Nanobody design against a regulator of ribonuclease activity B domain-containing protein

The target was the regulator of ribonuclease activity B domain-containing protein from Microbulbifer hydrolyticus.

Target sequence: MKLVEELMQAAEADTDVLRSLDSNGDRFSVPRDVDFLIRATSRENAEIIAGFVNDFSYGAANTQESDGQWSVLIIVHMPVTQPVILSVSGFMLCIARLFGAEYDGWGCIAAGKT

Starting nanobody, numbered sequentially along the chain: QVQLVETGGGLVQAGGSLRLSCAASGNISNIYSVGWYRQAPGKQRELVAAILRTGRIEYADSVQGRFTISRDNAKNAVYLQMNSLTPEDTAVYFCNAVPWGSPVSPSDDNYWGQGTQVTVSS

All structures and outcomes here were computed rather than measured, and real binding may differ.

Step 1 swapped R to L at position 56, in the binder's CDR2. The arginine had lain against target D33 and formed salt bridges with D33 and D35. Our calculations indicated that the swap disfavored complex formation relative to the reference, meaning the best design so far, and it was dropped. The variant could not be placed reliably on the target. Leucine probably left these acidic residues without a positive partner.

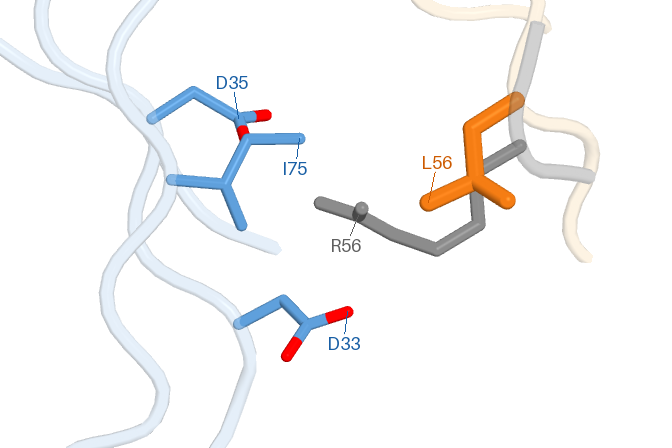
R to L at position 56 near target D33, D35 and I75, with the old side chain in gray, the new one in orange and target residues in blue. Each close-up shows one of several predicted models, with close polar atoms joined by dashes; the text follows the consensus of the predictions, so the two can differ.

Step 2 swapped W to H at position 100, in CDR3, where the tryptophan had rested on target D35, F36, L37, L73 and W106. Our read was a probable large loss in predicted affinity, so W100 stayed. No dependable binding mode emerged. Histidine, smaller and more polar, likely could not cover this mostly hydrophobic patch.

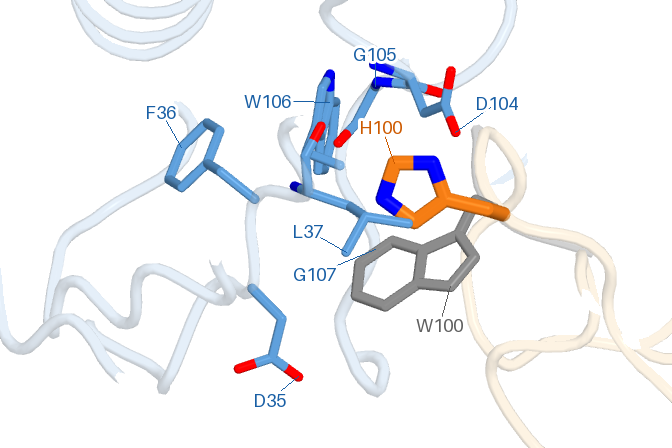
W to H at position 100, laid onto the earlier pose, with target D35, F36, L37 and W106.

Step 3 swapped S to F at position 102, a CDR3 residue that had only grazed target W106 and G107. The predicted effect on binding was neutral, and the reference stood. Phenylalanine grazed the same residues, apparently finding no pocket for its ring.

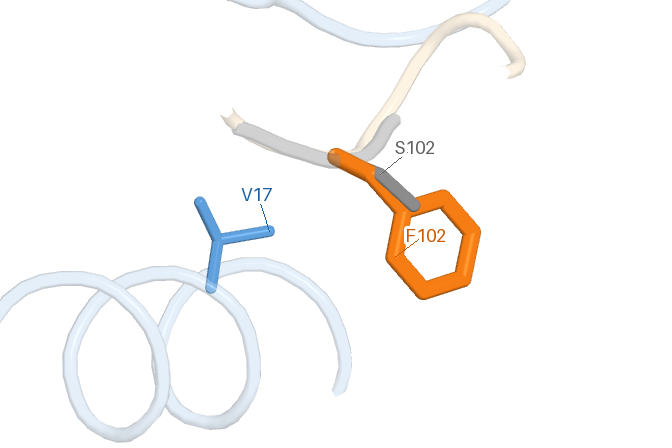
S to F at position 102, with target V17.

Step 4 swapped Y to F at position 32, in CDR1. The tyrosine had packed against target D35, G107 and C108, with hydrogen bonds to D35 and the G107 backbone. The variant's predicted affinity was lower than the reference's, and it was set aside. Its position on the target was uncertain. Phenylalanine lacks only the hydroxyl, which suggested that the tyrosine's hydrogen bonds mattered.

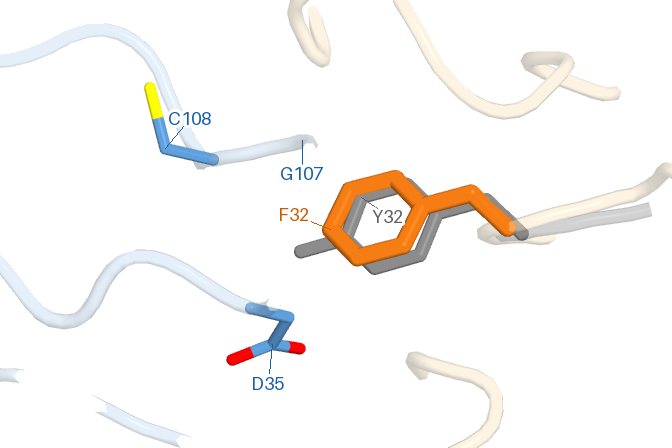
Y to F at position 32, with target D35, G107 and C108.

Step 5 combined Y to L at position 32 with R to K at position 56. The old residues had shared target D35, with the tyrosine also reaching G107 and C108 and the arginine D33. This binder was predicted to stick far less well than the reference, and neither swap was kept. The complex was poorly defined. Leucine gave up the ring and hydroxyl, while lysine kept the charge but lost arginine's broad hydrogen-bonding group. This step could not separate their effects.

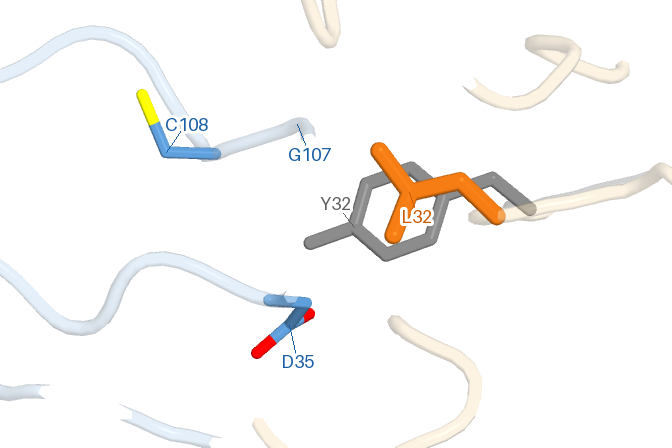
Y to L at position 32, with target D35, G107 and C108.

Step 6 swapped N to D at position 30, a CDR1 residue that had just brushed target D104. Our calculations indicated a roughly neutral effect on complex formation, so N30 remained. The aspartate formed a salt bridge with target R39, while binder W100 lost contact with target F36. That loss, or repulsion from the nearby D104, may have offset the new charge pair.

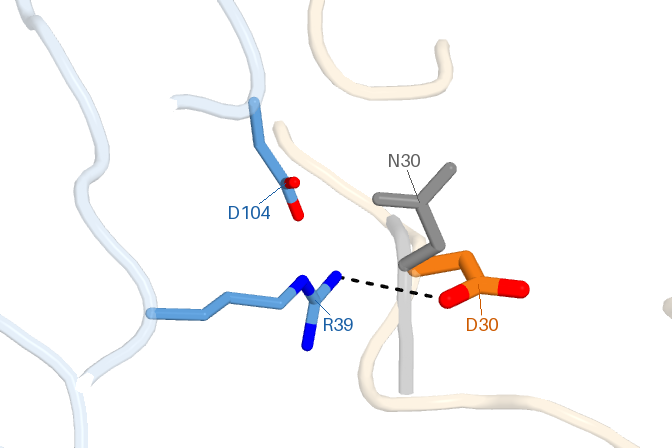
N to D at position 30, with target R39 and D104.

Step 7 swapped P to R at position 106, in CDR3, where the proline had made only glancing contact with target N24. We read the prediction as a probable loss in affinity, and the swap was discarded. The variant had no convincing pose. So light a contact did little to explain this, though proline may have helped shape the loop.

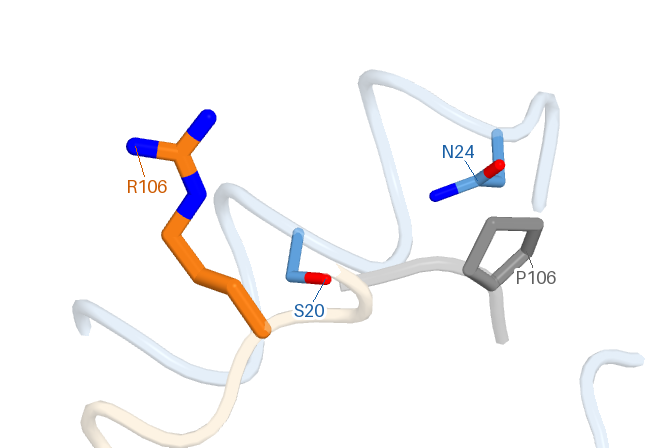
P to R at position 106, laid onto the earlier pose, with target S20 and N24.

Step 8 swapped S to G at position 102, removing the side chain from a residue that had skimmed target W106 and G107. For predicted binding this was favorable, and the variant became the reference. The glycine formed a backbone-to-backbone hydrogen bond with target W106. Its flexibility probably let the loop line up with that strand in a way that serine and phenylalanine had not.

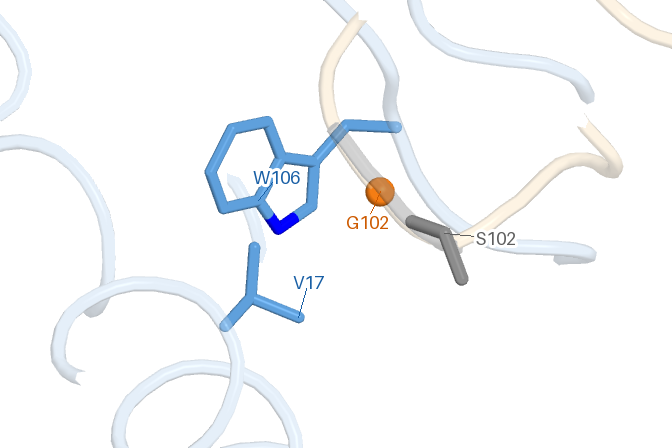
S to G at position 102, with target V17 and W106.

Step 9 paired Y to W at position 32 with G to L at position 101. In the new reference, the tyrosine packed against and hydrogen-bonded to target D35, G107 and C108, and the glycine made a backbone hydrogen bond with target W106. Predicted affinity was far lower than the reference's, and both swaps were dropped. No reliable complex was found. Either bulkier side chain could have crowded the target's strands, and tryptophan also lacked the hydroxyl, but neither swap was tested alone.

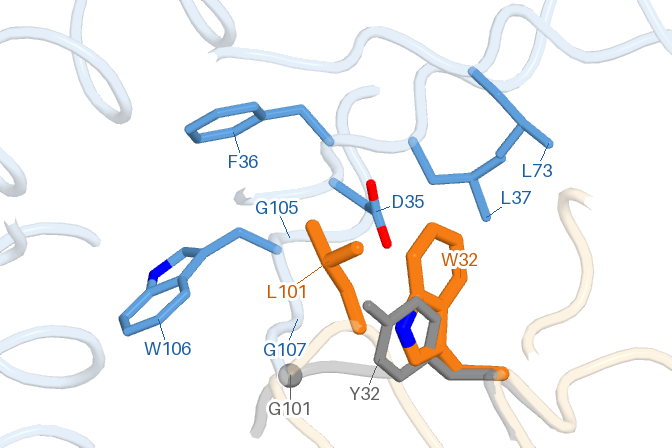
Y to W at position 32 and G to L at position 101, laid onto the earlier pose, with target D35, L37, W106 and G107.

Step 10 swapped T to L at position 54, in CDR2, where the threonine had sat against target D35, L73 and I75. The binder bearing leucine was expected to stick much more weakly than the reference, so T54 stayed. It could not be positioned with any certainty. Despite the hydrophobic neighbors, leucine was probably too long for the space, or ill suited to lie beside the charged D35.

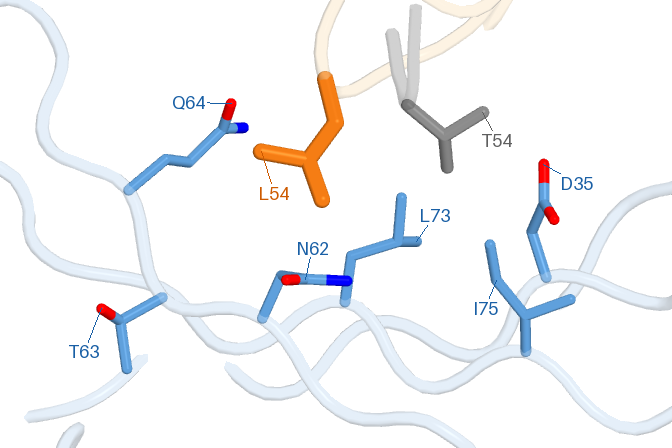
T to L at position 54, with target D35, Q64, L73 and I75.

Step 11 made the swap of Y to L at position 32 by itself, replacing the tyrosine that engaged target D35, G107 and C108. Our calculations indicated that this strongly disfavored complex formation, and it was not kept. Again the pose was unresolved. The larger penalty than with phenylalanine suggested that the flat ring mattered as well as the hydroxyl. This swap might also have accounted for step 5, leaving lysine at position 56 an open question.

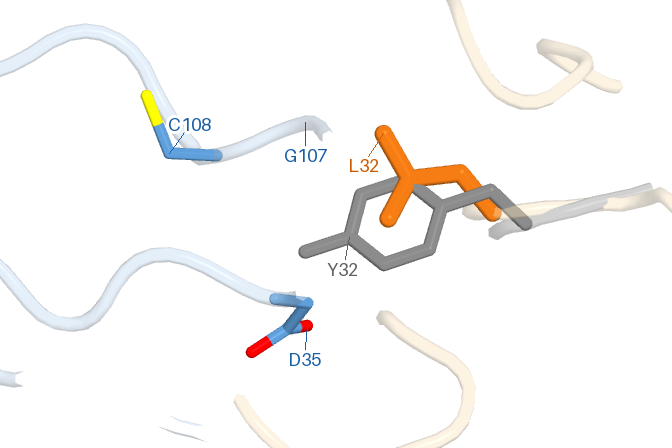
Y to L at position 32, with target D35, G107 and C108.

Step 12 swapped Y to Q at position 32, the same site facing target D35, G107 and C108. Our read was a probable steep drop in predicted affinity, and the tyrosine was retained. No trustworthy pose resulted. Glutamine can form hydrogen bonds, but it likely lacked the reach and rigid packing surface of tyrosine.

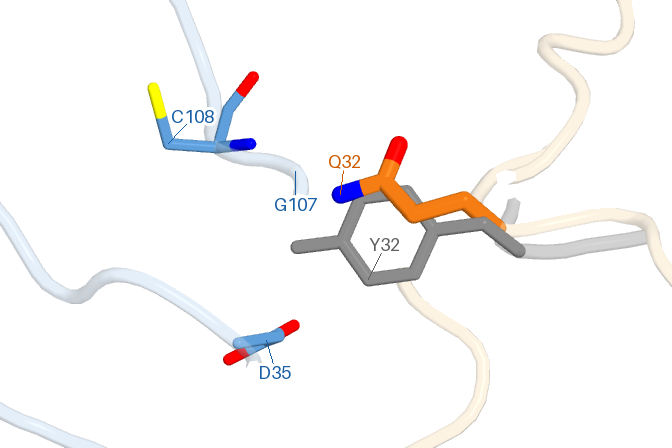
Y to Q at position 32, with target D35, G107 and C108.

Step 13 swapped P to S at position 106, where the proline had lain at the fringe of target N24. The predicted effect on binding was unfavorable, and the reference was unchanged. Serine made no consistent contact with the target, and binder R53 lost its hydrogen bond to target Q64. A looser loop may have shifted the binder, although the contacts did not establish a cause.

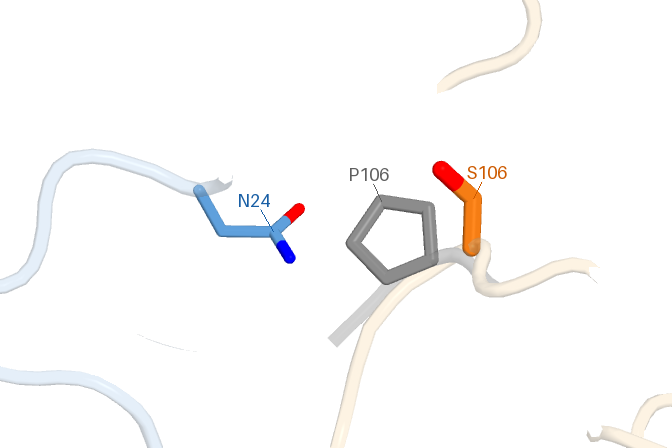
P to S at position 106, with target N24.

Step 14 swapped G to P at position 101, whose backbone had been hydrogen-bonded to target W106. Predicted affinity was higher than the reference's, and the proline was carried forward alongside G102. Proline, which has no backbone NH, gave up that bond and settled against target G105. Binder W100 traded its contacts with target F36 and L73 for packing on G105 and G107 and a hydrogen bond to the D104 backbone. Binder R53 let go of target Q64. The rigid proline probably set the loop in a shape that seated the tryptophan more closely along the strand.

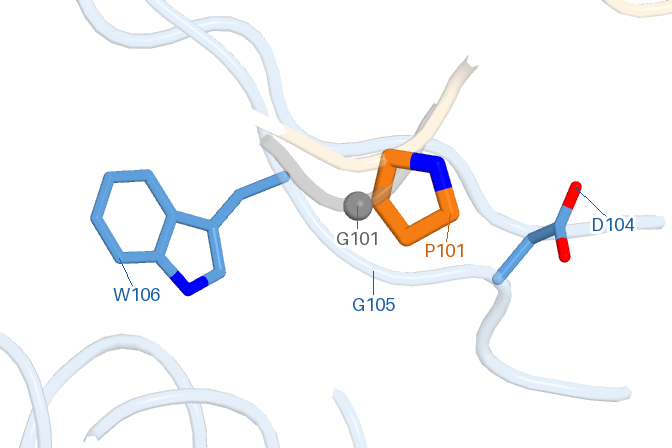
G to P at position 101, with target D104, G105 and W106.

Step 15 combined E to A at position 58, in CDR2, with S to E at position 105, in CDR3. The old glutamate had leaned on target I109 and the serine on target N24. This binder was predicted to stick better than the reference and replaced it, with both swaps kept. A58 still touched I109. The new E105 lay along target S20, L21 and N24 and hydrogen-bonded to S20 and N24, while binder P103 and P106 lost their packing on S20 and N24, respectively. Longer reach toward the helix may have helped, as may removing a charge beside the hydrophobic I109, but neither swap could be credited separately.

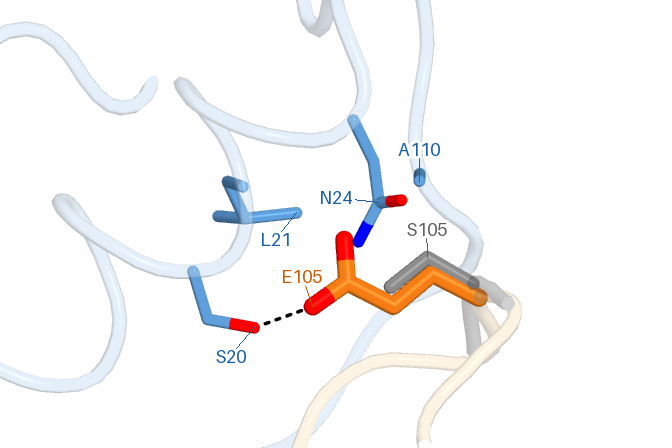
S to E at position 105, with target S20, L21, N24 and A110.

Step 16 swapped P to D at position 106, whose backbone now made a hydrogen bond to target N24. Our calculations indicated little change in complex formation, and P106 stayed. Aspartate only brushed N24, binder A58 lost contact with target I109, and binder E105 no longer packed against target S20. The contacts did not explain why aspartate was tolerated when arginine and serine, in earlier references, were not. Proline was evidently not essential in this setting.

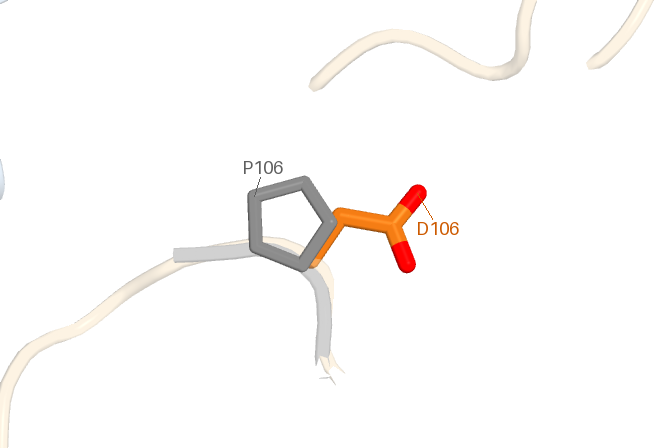
P to D at position 106, with no target residue close enough to be drawn.

Step 17 combined R to F at position 53 with T to S at position 54, both in CDR2. By then the arginine had no lasting target contact, and the threonine rested on target L73. We read the prediction as a probable loss in affinity, and neither swap was adopted. F53 packed against target L37, Q64 and L73, whereas S54 only skimmed Q64 and L73. Binder S29 gained a backbone hydrogen bond to target R39, and binder W100 regained L73. However, W100 lost its bond to target D104 and its packing on G107, and binder V104 lost a backbone hydrogen bond with target A110. The added CDR2 packing seemed to come at the expense of CDR3's fit, though which swap was responsible remained unclear.

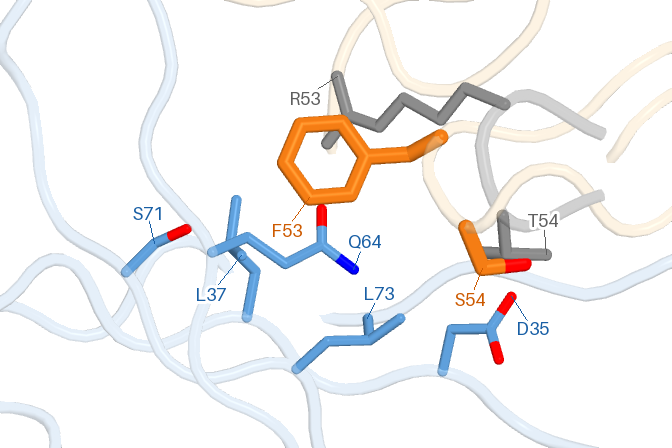
R to F at position 53 and T to S at position 54, with target L37, Q64 and L73.

The best design overall came from step 15 and carried E to A at position 58, G to P at position 101, S to G at position 102 and S to E at position 105. It was predicted to bind far better than the starting nanobody, with a confidently modelled interface.

Final sequence: QVQLVETGGGLVQAGGSLRLSCAASGNISNIYSVGWYRQAPGKQRELVAAILRTGRIAYADSVQGRFTISRDNAKNAVYLQMNSLTPEDTAVYFCNAVPWPGPVEPSDDNYWGQGTQVTVSS

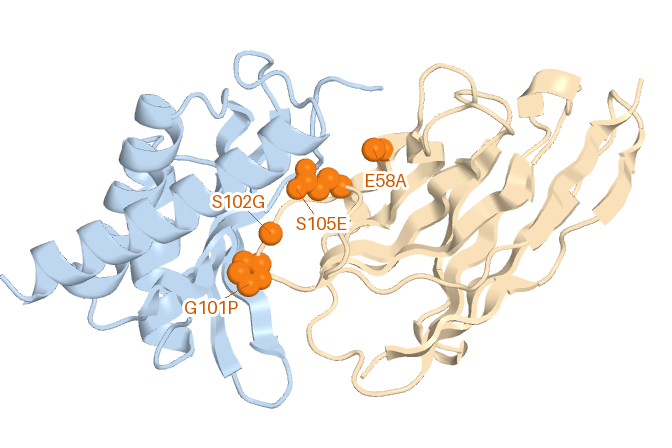
The final complex, with the target in pale blue, the binder in pale orange and the side chains that differ from the start as orange spheres.

Against this target, the predictions favored a binder anchored by Y32, R56 and W100, all meeting at target D35. Position 32 called for an aromatic ring with a hydroxyl, position 56 for a positive group facing target D33 and D35, and position 100 for a large aromatic spanning target L37 and the strand around W106. Compact threonine suited position 54, beside target L73.

The predictions also favored a CDR3 shaped to follow that strand and the loop after it, with proline at 101, glycine at 102, and the backbones of binder G102 and V104 bonded to target W106, C108 and A110. Binder P103 covered target V17 and L21, and binder L52 and V104 met target I109. Glutamate at 105, reaching the helix at target S20 and N24, was favored together with alanine at 58.

The changes to avoid, by these predictions, were replacing Y32, shrinking W100, putting leucine at 54 or 56, and putting arginine or serine at 106. New side-chain contacts at positions 30 and 53 came with losses elsewhere and brought no predicted gain in the variants tried.